Engineer: The target is a type II toxin-antitoxin system PemK/MazF family toxin from Tsukamurella: MKRGEIWTGAGSGRASKPRPVVILQSDYFDATEAVTVCFLTSSERAMPLLRVPVPASPENGLSQDSWAMIDAVTTLKRANLRERVGVLEREHLITIGQRIPMFLGLAE

The starting antibody Fv, numbered sequentially along each of its heavy (HC) and light (LC) chains, is: VH: QVQLVQSGAEVKKPGASVKVSCKASGYTFINHAINWVRQAPGQGLEWMGLIVIIIDKTNYAQKLQGRVTMTTDTSTSTAYMELRSLRSDDTAVYYCAREVDLEGLGYWGQGTLVTVSS VL: DIQMTQSPSSLSASVGDRVTITCKASQNVDYRLGWYQQKPGKAPKRLIYSAKTLSSGVPSRFSGSGSGTEFTLTISNLQPEDFATYYCQQYYDKPWTFGQGTKLEIK

Structure prediction before any mutation:
């Protein structure tokens, strides 16, 4: 599990694909029980500053165009992220990394 | 500016130990991992391991496991690499290095030559 | 461990030439690959990270390409200062490993 990978959890582990997440946490902190992530949504809603477009691609493994939700940063147990979907394109990961500090008031 | 300044060259006999220091400046020391890389004369680069300072977590290359210890002194912003039970094939230049943007090793110390000879 | 295999081991070229160095990983490393330049008696200098991104201050005649298991460093319009040894390095899984190096010599 590495920063920039896209993962899904599974309620029963096999058939369902709940909302995908992108791993935000540094690879140096790979031993924590929980991991810091950002949710992805396929719902196209008007919040341009809080939504980073992520077009579907073979590399990222998304089945439809999605948006990273800057206002949906959370921690999840690593054990609950069961399936690696793909790897987020570096340009989108950079954009997310620039917007999260702004959203959290850390880039003032 | 970010600087990594290493201790001076050392000559050791087989079976001895060596401890190389790497003093960091120009950044917040505990915020970045320190890597150690060595290079035998005329040879390529070999990653030895790293220490994640804020959590005191080390990862060593398997071939060095049991012979190497990486530590820090946060009060002096100094990283250390100790290699024990030295052999002649441990003769190398030893580098400390820090990542840039969490992707690769962008800041390097000047290197420390360790010569192991009888 | 992930083995990194560079080719060629050495090559000779003239100022103004275009050269290509390849690096093959024994396993997928996605984009977690760097390229380093080293001159005799000096520490390595990072040229490229994330497979394709130039480090600050690196001339645009250097370029990286590839992902997964196969990567390429291209140096266009070779300059006298480009004659050095070049290394790839993966930082996907520990232990992080370097390629064996490619020595670029003046012809």
């Amino acid at each position: 599990m590495k920063r920039g990978e896209i993962w899904t959890g599974a309620g029963s582990g096999r058939a369902s694909k709940p909302r995908p997440v992108v791993i935000l946490q540094s690879d140096y902190f790979d031993a924590t029980e929980a991991v810091t992530v950002c949710f992805l949504t396929s719902s196209e809603r008007a919040m341009p500053l809080l939504r980073v477009p992520v077009p579907a691609s073979p590399e990222n493994g998304l089945s439809q165009d999605s948006w990273a939700m800057i206002d949906a940063v959370t921690t999840l147990k690593r054990a609950n992220l069961r399936e690696r979907v793909g790897v987020l394109e570096r340009e989108h990961l950079i954009t997310i990394g620039q917007r999260i500090p702004m959203f959290l008031g850390l880039a003032e | 500016q970010v600087q990594l300044v290493q201790s001076g060259a050392e000559v050791k006999k087989p079976g001895a130990s060596v401890k190389v220091s790497c003093k960091a400046s120009g950044y917040t020391f505990i915020n970045h991992a320190i890597n150690w890389v060595r290079q035998a004369p005329g040879q390529g680069l070999e990653w030895m391991g790293l220490i994640v300072i804020i959590i005191d977590k080390t990862n060593y290359a398997q071939k060095l496991q049991g012979r190497v210890t990486m530590t820090t002194d946060t009060s002096t912003s100094t990283a250390y690499m100790e290699l024990r039970s030295l052999r002649s094939d441990d003769t190398a230049v030893y580098y400390c290095a820090r990542e840039v943007d969490l992707e690769g090793l962008g800041y390097w110390g000047q290197g420390t030559l360790v010569t192991v000879s009888s | 461990d992930i083995q990194m295999t560079q080719s060629p081991s050495s090559l000779s070229a003239s100022v103004g030439d275009r050269v290509t160095i390849t690096c093959k990983a024994s396993q997928n490393v996605d984009y977690r690959l760097g390229w380093y330049q080293q001159k005799p008696g000096k520490a390595p200098k990072r040229l490229i990270y994330s497979a394709k991104t130039l480090s600050s201050g690196v001339p645009s005649r250097f370029s990286g390409s590839g992902s997964g298991t196969e990567f390429t460093l291209t140096i266009s319009n070779l300059q006298p200062e480009d004659f050095a040894t070049y290394y790839c390095q993966q930082y996907y899984d520990k232990p992080w490993t370097f390629g064996q190096g490619t020595k670029l010599e003046i012809k």

Analyst: Every structure and outcome here comes from a prediction model, with no binding measurements behind it.

Engineer: What does HC Val52Ile do in CDR-H2?

Analyst: It ranks about the same, so the starting design remains our template. Either side chain rests against target Tyr28 and Phe29. The extra carbon finds no new partner, and nearby HC Ile54 loses contact with Phe29.

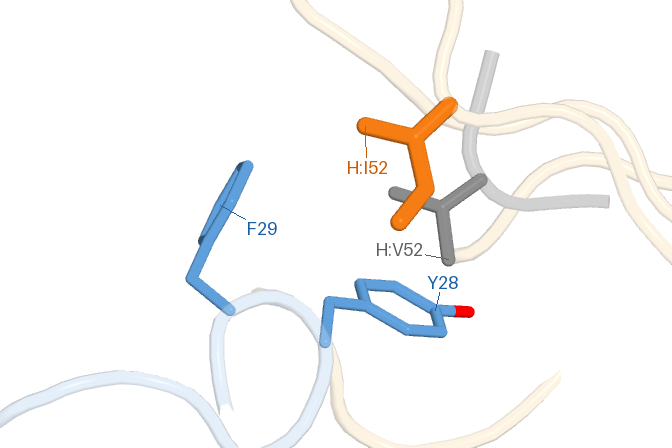
HC Val52Ile, with the old side chain in gray, the new one in orange, and target Tyr28 and Phe29 in blue. Each close-up shows one of several predicted models, with close polar atoms joined by dashes; the text follows the consensus of the predictions, so the two can differ.

Engineer: And HC Asn35Phe, in CDR-H1?

Analyst: That ranks worse. The asparagine only grazes target Tyr28, and with phenylalanine the complex cannot be placed reliably. The ring may be too bulky, but there are no dependable contacts to confirm that.

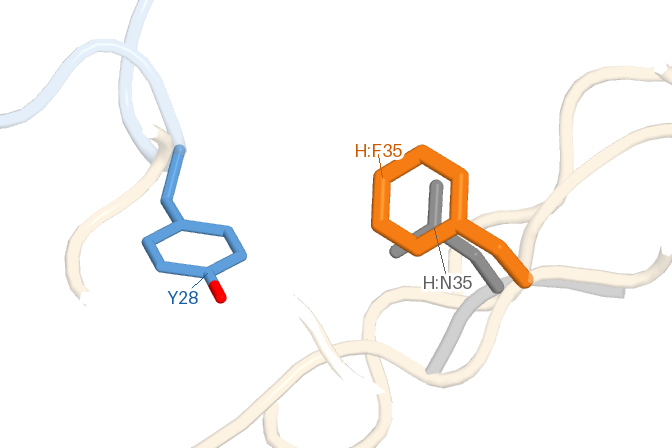
HC Asn35Phe beside target Tyr28.

Engineer: How does HC Glu99Asp fare in CDR-H3?

Analyst: Predicted binding is far stronger, and this becomes the template. Glutamate lies against target Tyr28; aspartate keeps that contact and adds a hydrogen bond from its own backbone. The pose shifts, bringing HC Asp101 against target Ser26 and HC Leu102 against target Arg3.

There are costs: Asp101 approaches the like charge of target Asp27, some CDR-H2 packing disappears, and LC Thr53 loses its hydrogen bond to target Arg90. Since the mutation preserves charge, the shorter side chain probably lets the loop settle better.

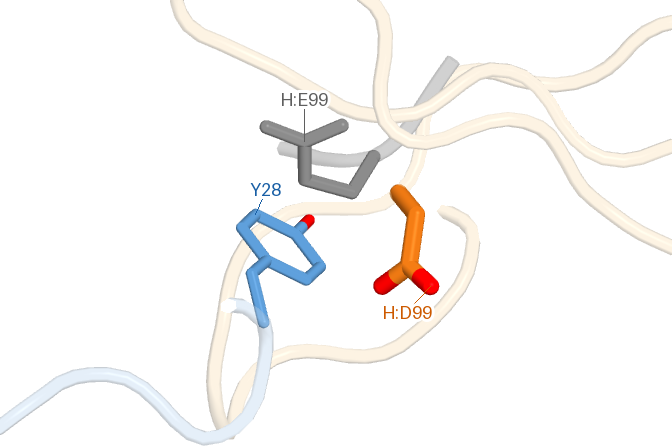
HC Glu99Asp beside target Tyr28.

Engineer: What about LC Asp30Ala, in CDR-L1?

Analyst: It is computed to be unfavorable. Alanine still touches target Val87 and removes a negative charge near target Glu5, but gives up the salt bridge to target Arg84. HC Leu102 also leaves target Arg90. Those losses seem to outweigh the relief and the new polar contacts from CDR-L3.

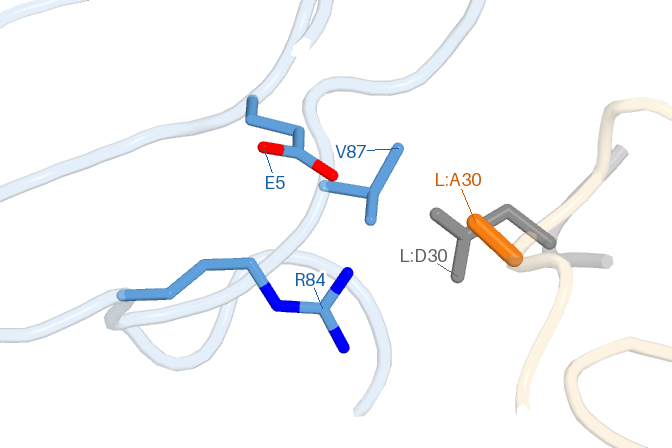
LC Asp30Ala with target Glu5, Arg84 and Val87.

Engineer: The next step is LC Thr53Leu, in CDR-L2.

Analyst: It ranks better and joins HC Asp99 in the template. Threonine has no stable partner by now, whereas leucine lies against target Arg90, whose long carbon stem can offer a hydrophobic surface. Elsewhere, the HC Ala33 backbone gains a hydrogen bond to target Tyr28, and HC Asp101 forms a salt bridge with target Arg3, so the benefit may be partly indirect.

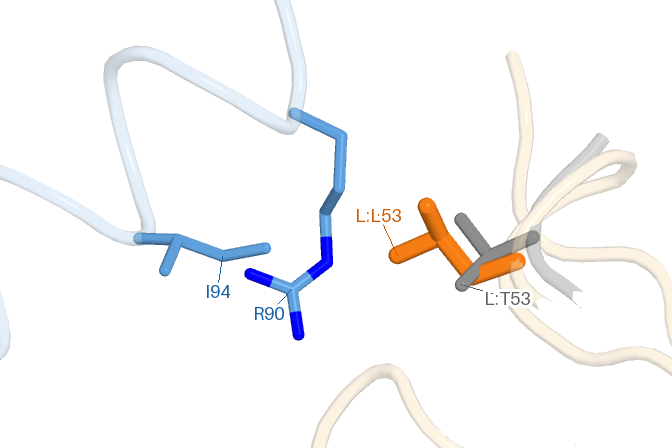
LC Thr53Leu with target Arg90 and Ile94.

Engineer: In the same loop, what happens with LC Ser50Gln?

Analyst: Predicted binding is far weaker. Serine both touches target Arg90 and hydrogen-bonds to it, while glutamine only touches it. That arginine also loses HC Leu102 and its salt bridge with HC Glu103, and ends up near the positive LC Lys52. The longer side chain appears to disturb a whole cluster of contacts.

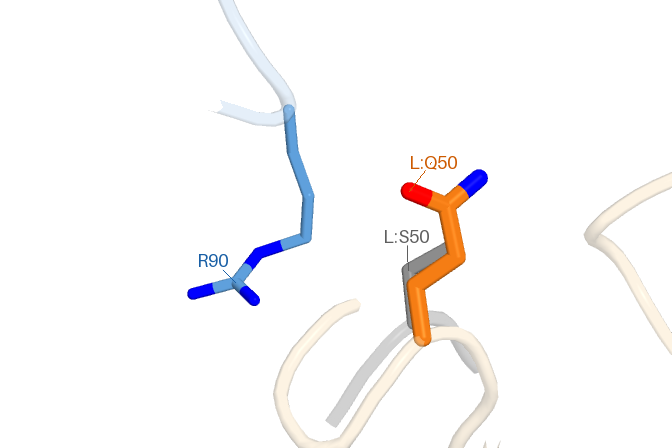
LC Ser50Gln beside target Arg90.

Engineer: And LC Leu53Lys?

Analyst: It ranks worse, so leucine stays. Lysine gives up the packing against target Arg90 and merely brushes target Ile94. A positive side chain is plausibly a poor neighbor for arginine.

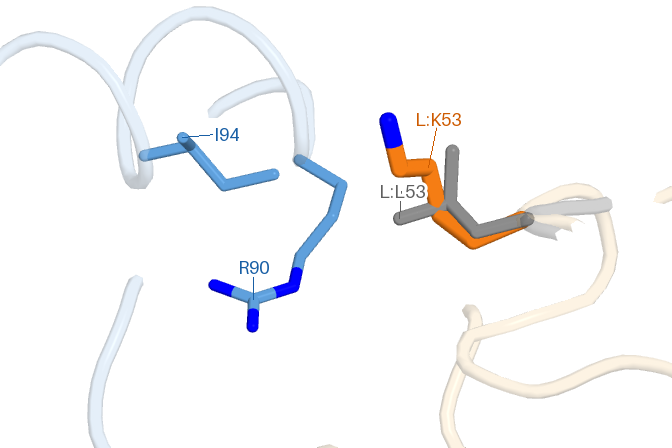
LC Leu53Lys with target Arg90 and Ile94.

Engineer: What comes of HC Lys57Asn, in CDR-H2?

Analyst: The ranking is essentially unchanged, and the template keeps lysine. Asparagine finds no lasting replacement for the salt bridge to target Asp30, and the HC Ala33 hydrogen bond to target Tyr28 also goes. Neither contact seems decisive.

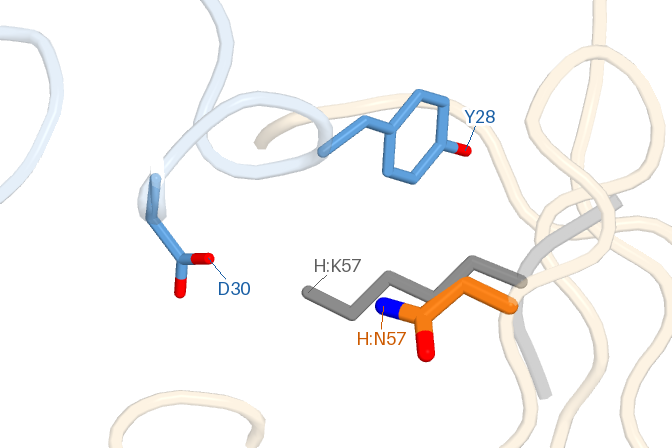
HC Lys57Asn with target Tyr28 and Asp30.

Engineer: How about HC His32Tyr, in CDR-H1?

Analyst: It is computed to be roughly neutral and is not carried forward. Histidine skims target Tyr28, and tyrosine has no consistent partner. New hydrogen bonds from CDR-H3 to target Tyr28 and Asp27 may offset the lost salt bridge between HC Glu103 and target Arg90.

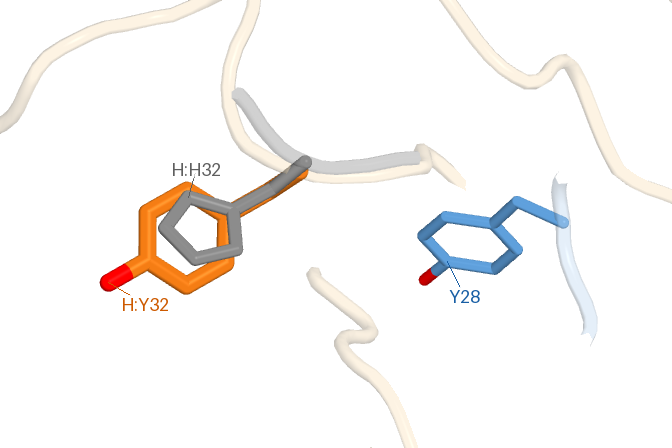
HC His32Tyr beside target Tyr28.

Engineer: What does LC Tyr92Glu do in CDR-L3?

Analyst: It ranks far worse. Tyrosine lies against target Lys2 and hydrogen-bonds to it through its backbone. Glutamate might look like a natural partner for lysine, yet it yields no trustworthy pose. Lost aromatic packing or repulsion from target Glu5 could be responsible, though both are guesses.

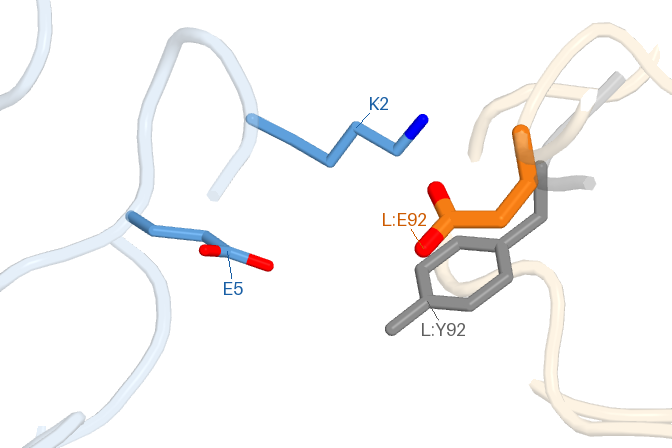
LC Tyr92Glu with target Lys2 and Glu5.

Engineer: And HC Ile54Val, in CDR-H2?

Analyst: Predicted binding hardly changes, so the template stands. Both branched hydrophobic residues reach target Phe29, which suggests that isoleucine's extra carbon adds little.

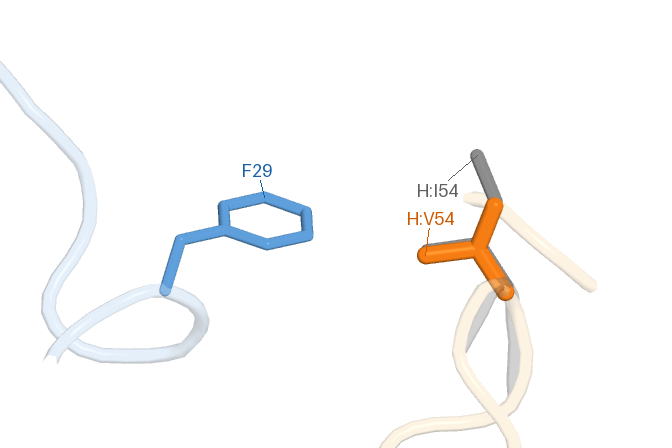
HC Ile54Val beside target Phe29.

Engineer: What is the effect of HC Leu102Gly, in CDR-H3?

Analyst: This mutation is computed to be highly unfavorable. Leucine spans target Arg3 and Arg90, whereas glycine makes only glancing contact with target Tyr28. The pose shifts, breaking the backbone hydrogen bonds from HC Ala33 and Asp99 to Tyr28 and the salt bridge from HC Asp101 to Arg3. Some CDR-H2 packing returns, but the loop has probably lost an anchor and become more flexible.

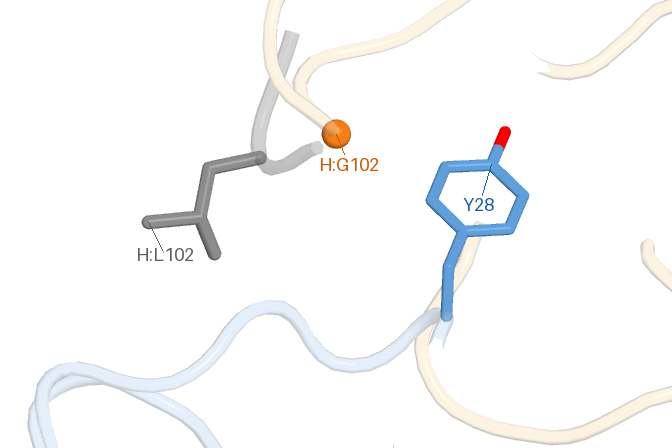
HC Leu102Gly near target Tyr28, with the old binder laid onto the new pose.

Engineer: How does HC Ala33Tyr fare in CDR-H1?

Analyst: It ranks worse. Tyrosine still meets target Tyr28, but the backbone hydrogen bonds to that residue from HC positions 33 and 99 disappear, as does the HC Glu103 salt bridge. More CDR-H2 packing and a different hydrogen bond from HC Asp99 do not compensate. A small residue likely leaves Tyr28 more room to settle.

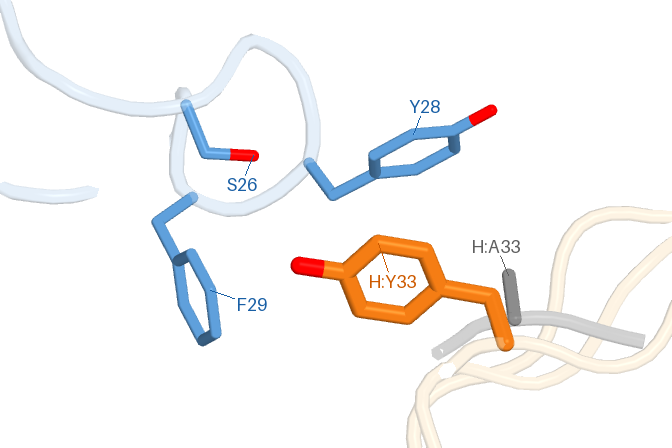
HC Ala33Tyr with target Ser26, Tyr28 and Phe29.

Engineer: What about HC Asp99Glu, restoring the original residue?

Analyst: Predicted binding is much weaker. Glutamate touches target Tyr28 without the backbone hydrogen bond, and HC Asp101 loses both target Arg3 and Ser26. The preference for the shorter acid holds with LC Leu53 present.

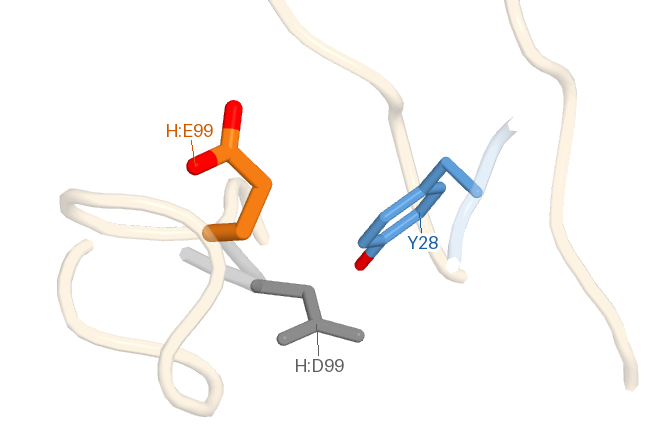
HC Asp99Glu beside target Tyr28.

Engineer: And HC Asp99Leu?

Analyst: That ranks far worse too. Leucine keeps the backbone hydrogen bond and rests against target Tyr28, so that bond alone cannot explain aspartate's advantage. The salt bridges from HC Asp101 to target Arg3 and from HC Glu103 to target Arg90 are lost. Glutamate has the charge and leucine roughly the shape, so I infer that the loop needs both together.

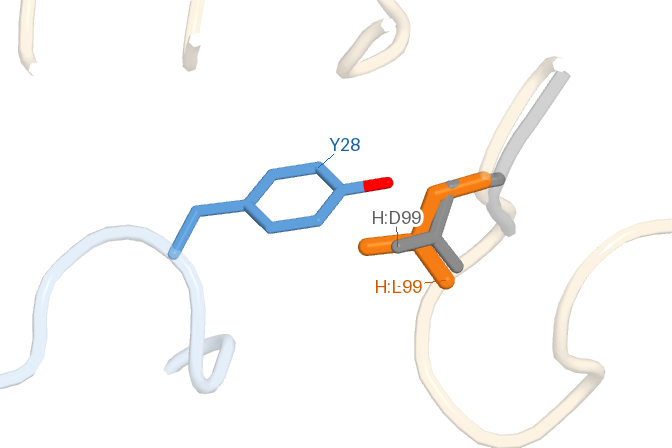
HC Asp99Leu beside target Tyr28.

Engineer: What happens with HC Leu102Trp?

Analyst: It is computed to be strongly unfavorable. Tryptophan lies against target Ser26, Tyr28 and Phe29 instead of Arg3 and Arg90, and the backbone hydrogen bonds from HC Ala33 and Asp99 vanish. Taken with glycine, this suggests a space between the arginines that suits a medium-sized side chain.

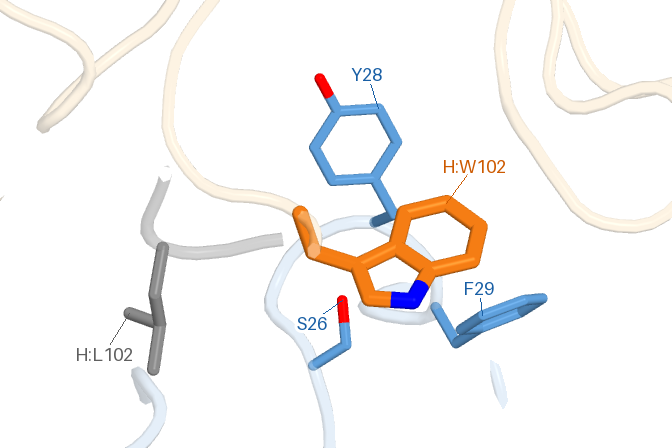
HC Leu102Trp with target Ser26, Tyr28 and Phe29, with the old binder laid onto the new pose.

Engineer: Which design ranks best overall?

Analyst: The template carrying HC Glu99Asp and LC Thr53Leu. It ranks far better than the start, and its predicted interface is moderately confident. Its sequence is: VH: QVQLVQSGAEVKKPGASVKVSCKASGYTFINHAINWVRQAPGQGLEWMGLIVIIIDKTNYAQKLQGRVTMTTDTSTSTAYMELRSLRSDDTAVYYCARDVDLEGLGYWGQGTLVTVSS VL: DIQMTQSPSSLSASVGDRVTITCKASQNVDYRLGWYQQKPGKAPKRLIYSAKLLSSGVPSRFSGSGSGTEFTLTISNLQPEDFATYYCQQYYDKPWTFGQGTKLEIK

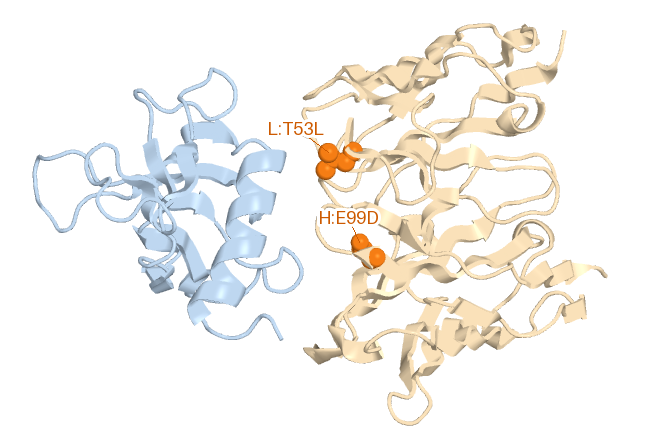
The final complex, with the target in pale blue, the binder in pale orange, and HC Glu99Asp and LC Thr53Leu as orange spheres.

Engineer: So what does this target want from a binder?

Analyst: Around target Tyr28, the predictions favor a short acid at HC 99 and a small residue at HC 33. Branched hydrophobic residues at HC 52 and 54 cover target Tyr28 and Phe29, with valine and isoleucine about equal.

Around target Arg90, they favor leucine at LC 53, a small hydrogen-bonding serine at LC 50, and leucine at HC 102, which also reaches target Arg3. They further favor keeping LC Tyr92 against target Lys2 and LC Asp30 paired with target Arg84, while the HC Lys57 salt bridge seems dispensable.

They disfavor large rings at HC 33, 35 and 102, glycine at HC 102, glutamate or leucine at HC 99, glutamine at LC 50, lysine at LC 53 and glutamate at LC 92.